Substitutions at an antibody interface with a potassium channel tetramerization domain

The most distinctive residue of this site is an aspartate close to the end of the target chain. It sits on a helix beside a serine and a leucine, and antibody residues from both chains reach it. The target is a K channel tetramerization domain-containing protein from Bilateria, and the binder is an antibody Fv with a heavy chain (HC) and a light chain (LC). The structures, and the verdicts on whether a substitution strengthens, weakens or preserves binding, are all computed, not measured. Numbering runs sequentially along each chain shown.

Target sequence: MSEERSMVNVLVNVCRFSTSRNTLLWDKSSFFSVLLSGRIPSCKDEEGAYFIDRDPTVFAFILNYLRTGELNLVGIDPVTLKNEAQFYGLDSLGF
Starting antibody: VH: QVQLQQPGAELVKPGASVKLSCKASGYTFTNHNMHWVKQRPGRGLEWIGRINPNLGVAAYNEKFKSKATLQVDKPSSTAYMQLSSLTSEDSAVYYCARSNIDTGGAMDYWGQGTTLTVSS VL: QAVVTQESALTTSPGETVTLTCRSSTGAVTERHWANWVQEKPDHLFTGLIGGTSNRFPGVPARFSGSLIGDKAALTITGGQTEDEAIYFCALRYRDVTVFGGGTKLTVL

Here is the predicted structure of the unmutated complex.
């Protein structure tokens, strides 16, 4: 299995997400490049999941965007999404 | 007023490395990505890459991945691009340009450019 | 690698409307390409005009507008001025990579 297709588990607060390396690295100038680089100390739990201390509900919207390239704003406050997009370094989500 | 200050010229020898600077002022440096662009006469513009100054990570045009390294120094609000193993093909004007925060990384403010000459 | 294509040159007259286009080798240009337009005037003076297809940056004259027309991004100058004589570059974003077009030289006679 190529590294791009490897499963990556992400624990956002108390919610677990599974995705591929290629999905998270959709934009190489994003926070996910730092997260997956191994340069952030203590970024994994004991089972190897990358830990993110942020709102998991907003993360789900961001992950869907990374998967599809499309943004569905139903059920999310645009200001909240913009603030989290800035944290994740995703300038394509500035609206 | 937003300003991006670049040295006007650099003269270097083939095979050397050079570090080009871009000092930003008039805005919060860490809130905007910084792009680097190459211009040779008659060849238009080539996008080299973009760096997130808060995170210190970059996206590159594949053509430049082994040539250019993008860096920032947050305390001085300065972006850097290092070019390695210089050849005559690297002689060009190099610009830094700031991303507009709300438009998917469109480049709103540009530096005046640094003219790099690679000559024996 | 995607290729972005623009007209090499266009001529207009003061007061006329002119439209510059920007085509992608990968297919139709969409909002997901975040088309942006940059003006180059003499002595390497670059100014951003429009990003995100249609969003004019602060201070850019209202005569400049951006849109998608058919399969292309477009920059329209309504009532062009002599000072609009310049080279205009478009750029399209493909995921995290940006590609410039070859530039259009606009002459205003």
């Amino acid at each position: 299995m190529s590294e791009e297709r490897s499963m990556v588990n992400v624990l956002v607060n108390v919610c677990r997400f599974s995705t591929s390396r290629n999905t998270l690295l959709w934009d190489k100038s994003s926070f996910f490049s730092v997260l997956l680089s191994g340069r952030i100390p203590s970024c994994k739990d004991e089972e190897g999941a990358y830990f993110i201390d942020r709102d998991p509900t907003v993360f789900a919207f961001i992950l869907n965007y990374l998967r599809t390239g499309e943004l569905n704003l139903v059920g999310i406050d645009p200001v909240t999404l913009k603030n989290e997009a800035q944290f994740y370094g995703l300038d394509s989500l500035g609206f | 007023q937003v300003q991006l200050q670049q040295p006007g010229a650099e003269l270097v020898k083939p095979g050397a490395s050079v570090k080009l600077s871009c000092k930003a002022s008039g805005y919060t440096f860490t809130n905007h990505n910084m792009h680097w662009v190459k211009q040779r006469p008659g060849r238009g513009l080539e996008w080299i890459g973009r760096i997130n100054p808060n995170l210190g990570v970059a996206a590159y045009n594949e053509k430049f991945k082994s040539k250019a390294t993008l860096q920032v120094d947050k305390p001085s609000s300065t972006a850097y691009m290092q070019l390695s193993s210089l050849t005559s093909e690297d002689s060009a004007v190099y610009y830094c340009a700031r991303s507009n925060i709300d438009t998917g990384g469109a480049m709103d403010y540009w530096g005046q450019g640094t003219t790099l000459t690679v000559s024996s | 690698q995607a290729v972005v294509t623009q007209e090499s040159a266009l001529t207009t007259s003061p007061g006329e409307t002119v439209t510059l286009t920007c085509r992608s080798s990968t297919g139709a240009v969409t909002e997901r390409h975040w088309a942006n337009w940059v003006q180059e005037k003499p002595d390497h003076l670059f100014t951003g005009l429009i990003g995100g297809t249609s969003n004019r940056f602060p201070g850019v004259p209202a005569r400049f507008s951006g849109s998608l027309i058919g399969d292309k991004a477009a920059l329209t100058i309504t009532g062009g001025q002599t000072e609009d004589e310049a080279i205009y570059f478009c750029a399209l974003r493909y995921r995290d990579v940006t590609v410039f077009g070859g530039g259009t030289k606009l002459t205003v006679l």

The aspartate is Asp91. In the starting model it accepts company from HC Asn33, through a hydrogen bond, and from LC Arg93, through a salt bridge. LC Arg93 also pairs with target Asp27, as does HC Arg50. HC Asp102 pairs with target Lys82. Between these charges, HC Leu55 and HC Val57 in CDR-H2 cover a greasier patch around target Phe31 and Val34, while LC Trp34 lies against target Ser92.

The first design combines three CDR-H2 substitutions, HC Asn52Leu/Leu55Met/Val57Ala. Asn52 lies near target Ser29 and Gly89, Leu55 rests on Ser30, Phe31 and Val34, and Val57 touches Ser29, Ser33 and Val34. Predicted affinity decreases by a large margin, and the starting antibody remains the current lead. The model finds no reliable placement, so there are no new contacts to read. One possible cost is the exchange of polar Asn52 for a greasy leucine beside a serine.

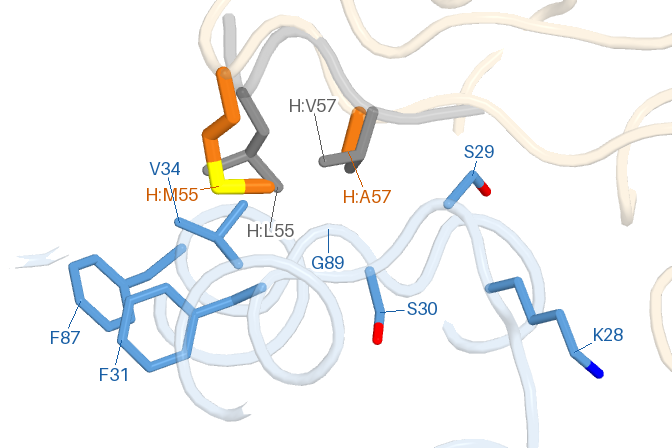
HC Leu55Met and Val57Ala, old side chains gray and new ones orange, laid onto the earlier pose near target residues in blue, including Phe31 and Val34. Dashes in these pictures mark polar contacts in a single prediction; the discussion ignores those that don't recur across predictions.

The next design carries HC Ala58Val/Ala59Asn in CDR-H2 and HC Gly105Ser in CDR-H3. Ala58 makes slight contact with target Lys28 and Ser29, Ala59 with Asp27 and Ser29, and Gly105 with Asp91. This one scores far below the current lead, which stays in place. Again no trustworthy pose emerges. All three new side chains are larger than the ones they replace, so crowding is a plausible reason, though not one the contacts can confirm.

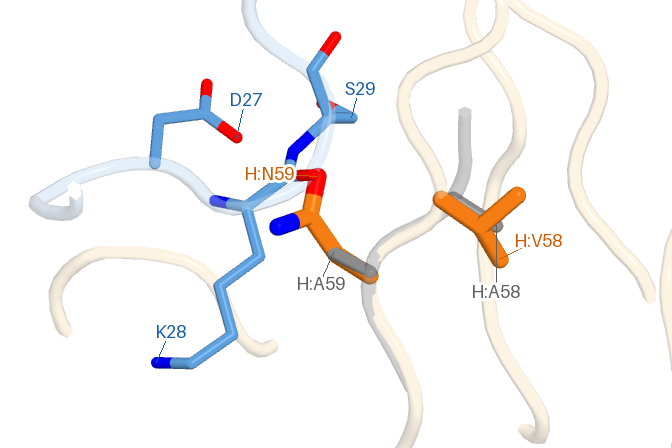
HC Ala58Val and Ala59Asn laid onto the earlier pose, with target Asp27, Lys28 and Ser29.

HC Leu55Tyr/Gly104Ser comes next. Leu55 still covers target Ser30, Phe31 and Val34, and Gly104, in CDR-H3, lies near Asp91 and Ser92. The pair comes out far behind in the prediction, and the lead does not change. The antibody's placement is uncertain, so the contacts offer no explanation. Both substitutions add size, and this version of the interface may lack room for it.

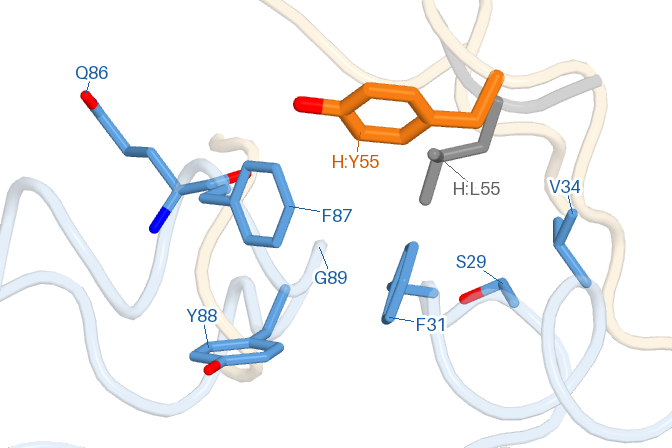
HC Leu55Tyr laid onto the earlier pose, with target residues including Phe31, Val34 and Phe87.

HC Val57Ala/Ile101Phe touches both heavy-chain loops. Val57 contacts target Ser29, Ser33 and Val34, while Ile101, in CDR-H3, only grazes Gln86 and Asp91. Predicted affinity increases, and this design becomes the current lead. Ala57 keeps only Ser29, but Phe101 now lies against Gln86, Gly89 and Asp91, and the unchanged HC Ala59 settles on Lys28. The broader aromatic surface of Phe101 probably helps, although the two substitutions are not separated here.

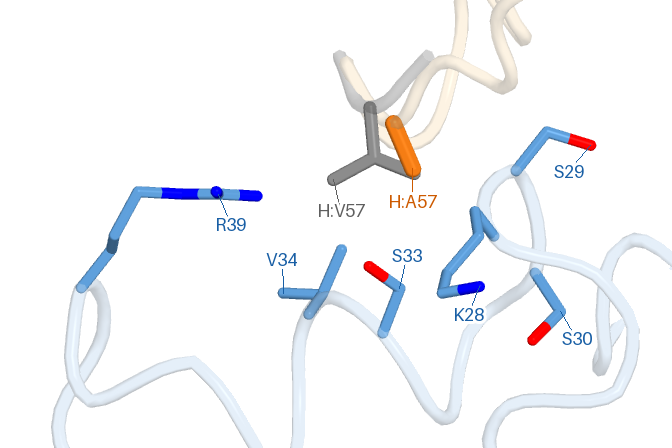
HC Val57Ala in CDR-H2, with target residues including Ser29, Ser33 and Val34.

From that lead, the next design takes HC Arg50Tyr/Ala58Leu and LC Arg32Leu. HC Arg50 forms a salt bridge with target Asp27 and a hydrogen bond with Ser29. HC Ala58 skirts Lys28 and Ser29, and LC Arg32, in CDR-L1, is near Gly69, Glu70 and Ser92. The design scores far below the lead, which is kept. No dependable pose is available. Two positive charges facing an acidic stretch of the target are gone, which likely contributes.

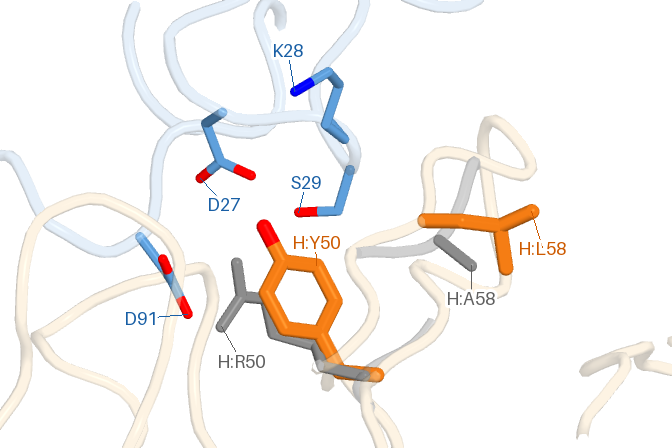
HC Arg50Tyr and Ala58Leu laid onto the earlier pose, with target Asp27, Lys28, Ser29 and Asp91.

HC Asn33Arg/Phe101Gly/Gly105Ser gathers around Asp91. Asn33, in CDR-H1, hydrogen-bonds to it, Phe101 covers Gln86, Gly89 and Asp91, and Gly105 sits close to Asp91. Predicted affinity decreases, clearly but less drastically than in the preceding design, and the lead holds. Arg33 and HC Arg50 both now form salt bridges with Asp91, and Ser105 hydrogen-bonds to it. Gly101 retains only a light touch on Asp91, and Ala59 leaves Lys28. The extra polar contacts apparently do not repay the lost aromatic surface.

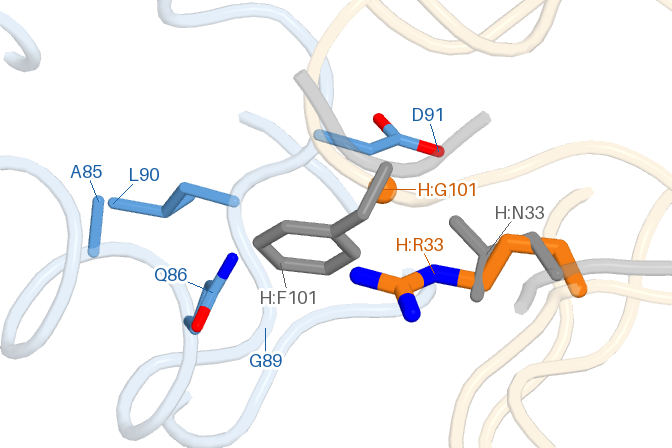
HC Asn33Arg and Phe101Gly around target Asp91, with Ala85, Gln86, Gly89 and Leu90 also drawn.

Next is HC Leu55Glu/Phe101Tyr/Gly104Ala. In the lead, Leu55 rests on target Ser30 and Phe31, Phe101 on Gln86, Gly89 and Asp91, and the backbone of Gly104 hydrogen-bonds to the backbone of Asp91. The combination falls far behind in the prediction and is not carried forward. Its pose is unresolved. A negatively charged glutamate is a poor match for the greasy ring of Phe31, which may be part of the trouble.

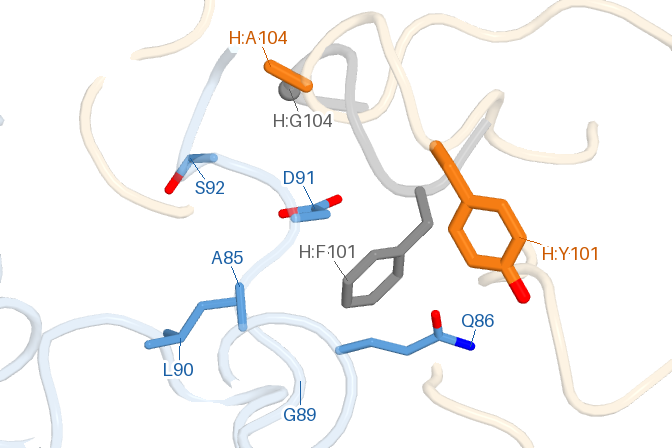
HC Phe101Tyr and Gly104Ala laid onto the earlier pose, with target residues including Gln86, Asp91 and Ser92.

HC Leu55Tyr/Gly56Ala/Gly104Ser revisits an earlier pair, now with Ala57 and Phe101 already present. Leu55 touches Ser30 and Phe31, Gly56 has no steady contact, and Gly104 makes its backbone bond to Asp91. This design scores above the lead and replaces it. Tyr55 covers Phe31 and Val34, and its side chain hydrogen-bonds to the backbone of Phe87. Ala56 comes near Arg39. Ser104 rests on Ser92, with a backbone-to-backbone bond to Gly94, and Phe101 also reaches Lys82 and Gly94. Tyrosine suits a patch that is greasy with a polar edge, but the altered surroundings may matter as much.

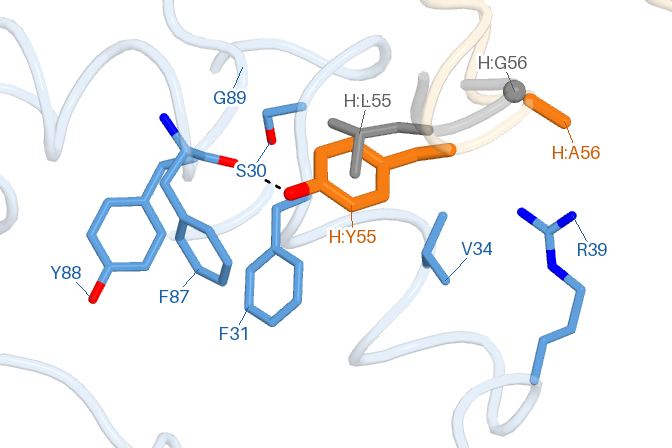
HC Leu55Tyr and Gly56Ala, with target residues including Phe31, Val34, Arg39 and Phe87.

HC Arg50Tyr/Tyr55Val/Ala57Ser stays within CDR-H2. Arg50 holds Asp27 and Ser29, Tyr55 holds Phe31, Val34 and the backbone of Phe87, and Ala57 rests on Ser29. Predicted affinity drops sharply, so the lead is retained. The model gives no settled arrangement. Tyrosine at position 50 cannot supply the positive charge that pairs with Asp27, a likely part of the loss.

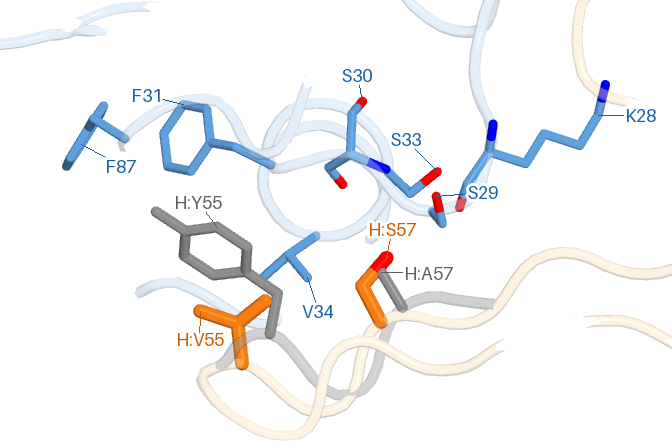
HC Tyr55Val and Ala57Ser laid onto the earlier pose, with target residues including Ser29, Phe31, Val34 and Phe87.

In HC Tyr55Ser/Ser104Gln, the first substitution removes the ring over Phe31 and Val34, and the second replaces the serine that meets Ser92 and Gly94. The design ends up far below the lead, which stands. Here the antibody adopts a different pose: Ser55 hydrogen-bonds to Gln86, while Gln104 lies against Leu71 and Phe95 and its side chain bonds to the backbone of Leu71. Serine is too small to replace the tyrosine's aromatic surface, which may help explain the shift.

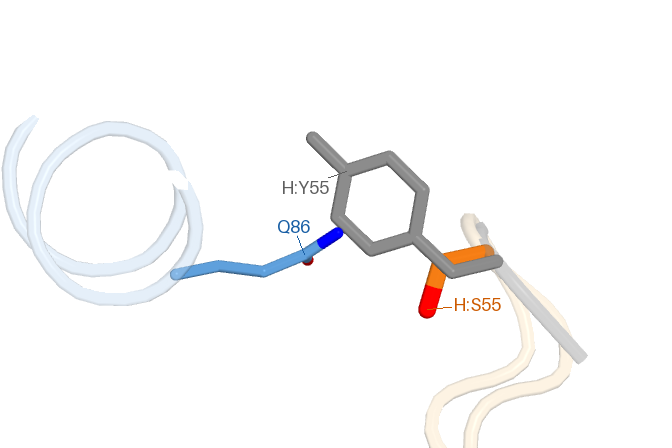
HC Tyr55Ser near target Gln86, with the old binder laid onto the new pose.

HC Tyr55Arg/Phe101Trp is joined by LC Arg95Val. Tyr55 has the contacts already described, Phe101 spans Lys82, Ala85, Gln86, Asp91 and Gly94, and LC Arg95, in CDR-L3, lies on target Trp26. The prediction puts this design far behind, leaving the lead unchanged. Its placement cannot be trusted. Arginine brings a charge to the greasy Phe31 and Val34 patch, a reasonable suspect, but the three effects are not isolated.

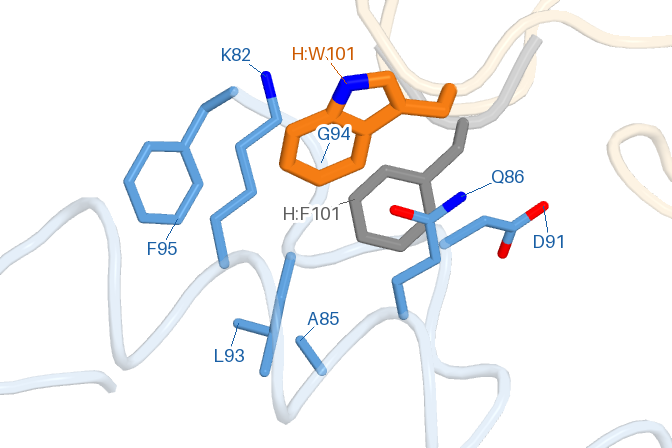
HC Phe101Trp laid onto the earlier pose, with target residues including Lys82, Gln86, Asp91 and Gly94.

HC Arg50Phe/Asn52Thr is combined with LC Arg93His. HC Arg50 pairs with Asp27, HC Asn52 lies near Ser29 and Gly89, and LC Arg93 bridges Asp27 and Asp91. Computed affinity suffers a large decrease, and the lead persists. No firm pose is found. Phenylalanine has no charge and histidine is usually only weakly charged, so weaker pairing with the two aspartates is the likeliest reason.

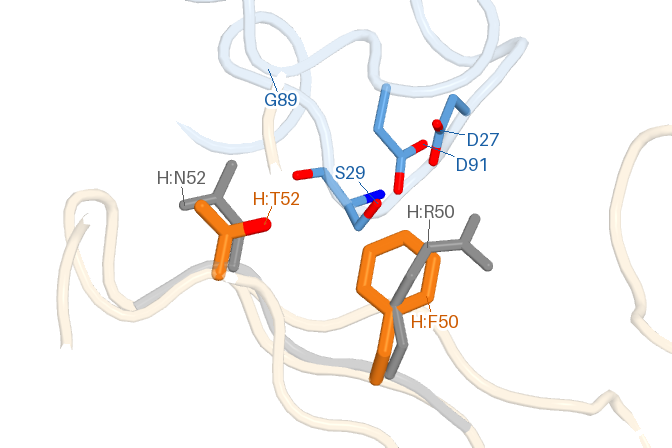
HC Arg50Phe and Asn52Thr laid onto the earlier pose, with target Asp27, Ser29, Gly89 and Asp91.

The next design is HC Asn52Thr/Ala57Lys with LC Trp34Ala. Asn52 is close to Ser29 and Gly89, and Ala57 rests on Ser29. LC Trp34 packs against Ser92 and hydrogen-bonds to its backbone. The result is far below the lead in predicted affinity, and nothing is adopted. The pose is too uncertain to interpret. Alanine gives up both the aromatic surface and the side-chain hydrogen bond of Trp34, which probably costs something.

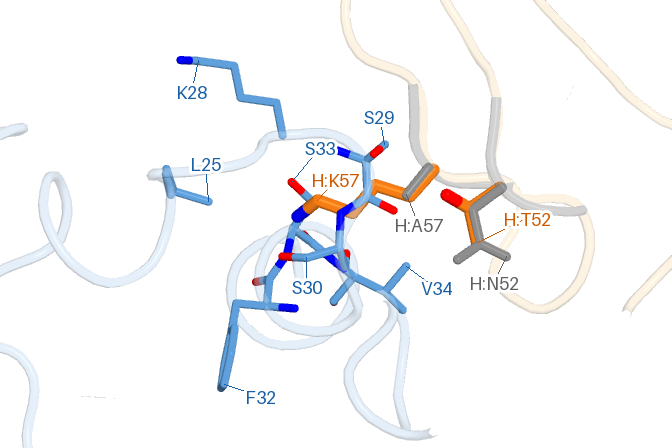
HC Asn52Thr and Ala57Lys laid onto the earlier pose, with target residues including Lys28, Ser29, Ser33 and Val34.

HC Ser99Pro/Phe101Thr/Ser104Thr lies entirely in CDR-H3. Ser99 is near Asp91, Phe101 covers its broad patch from Lys82 to Gly94, and Ser104 meets Ser92 and Gly94. Predicted affinity again decreases greatly, and the lead survives. Pro99 stays near Asp91, Thr101 only brushes Lys82, and Thr104 loses steady contact, while LC Arg93 gains Ser92. Threonine is much smaller than phenylalanine, so lost surface at position 101 is a likely cause.

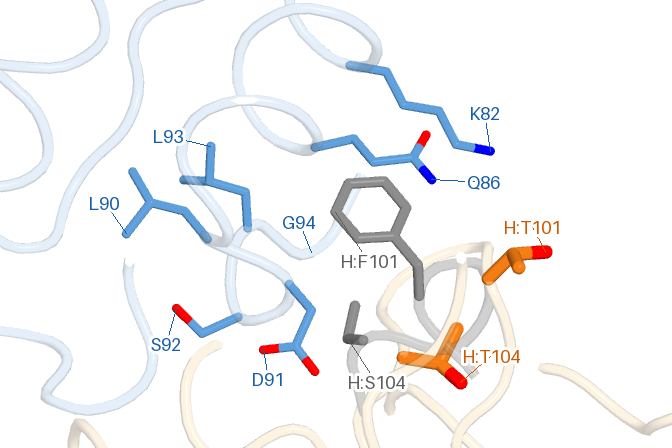
HC Phe101Thr and Ser104Thr, with target residues including Lys82, Gln86, Asp91 and Gly94.

HC Asn54Lys/Ala106Gly with LC Asn55Lys alters three residues that have no steady target contact. The design comes out ahead in the prediction and becomes the current lead. LC Lys55, in CDR-L2, now hydrogen-bonds through its side chain to the backbone of Gly94. HC Lys54 approaches Phe87, and Gly106 still touches nothing. HC Asn52 gains a side-chain bond to the backbone of Ser29, while Ser104 no longer packs on Ser92. The new light-chain hydrogen bond may help, but the shares of the three substitutions are unknown.

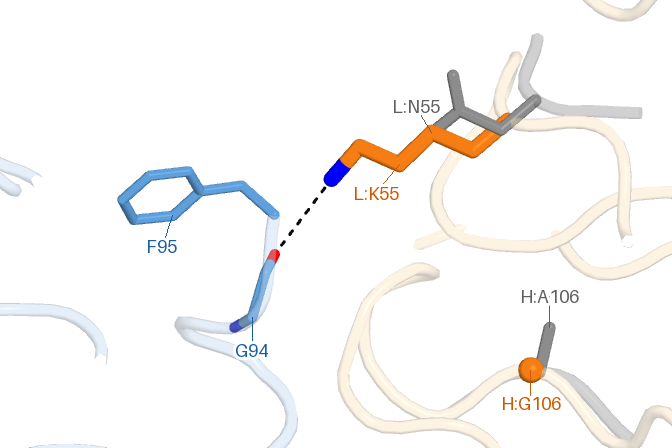
LC Asn55Lys and HC Ala106Gly, with target Gly94 and Phe95.

This last design is the best overall, with a predicted affinity far above that of the starting antibody.

Best design: VH: QVQLQQPGAELVKPGASVKLSCKASGYTFTNHNMHWVKQRPGRGLEWIGRINPKYAAAAYNEKFKSKATLQVDKPSSTAYMQLSSLTSEDSAVYYCARSNFDTSGGMDYWGQGTTLTVSS VL: QAVVTQESALTTSPGETVTLTCRSSTGAVTERHWANWVQEKPDHLFTGLIGGTSKRFPGVPARFSGSLIGDKAALTITGGQTEDEAIYFCALRYRDVTVFGGGTKLTVL

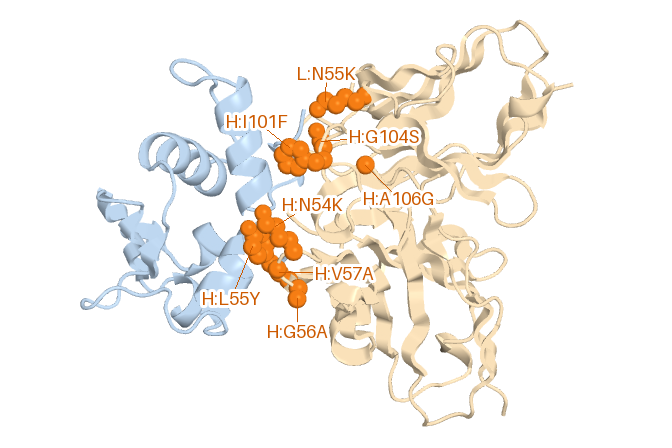
The whole complex, target pale blue and binder pale orange, with side chains that differ from the start shown as orange spheres.

The predictions favor a binder that answers this target's charges first. HC Arg50 and LC Arg93 face Asp27, and LC Arg93 also reaches Asp91. Every design replacing either arginine falls far behind, always with other substitutions present. LC Arg32 pairs with Glu70, and HC Asp102 answers Lys82, though the latter is never varied. More charge at Asp91 is not enough by itself: HC Asn33Arg gains a salt bridge in a design that still scores lower.

Between the charges, the site favors aromatic surface. At HC 101, phenylalanine is preferred; designs with glycine, threonine, tyrosine or tryptophan there all score lower, so both size and polarity may matter. At HC 55, tyrosine suits Phe31, Val34 and the backbone of Phe87, but only in the later setting, since it also appears in a failed early pair. Valine, serine, glutamate and arginine there all accompany large losses. LC Trp34 is worth keeping over Ser92 and Trp26.

Near Ser29, the predictions favor a small alanine at HC 57 and asparagine at HC 52. At HC 104, serine is the best choice seen, again depending on its surroundings. The main things to avoid are uncharged replacements for the key arginines, charged side chains over Phe31, and shrinking the aromatic contacts. Because substitutions were tested in groups, these are preferences to test singly, not settled rules.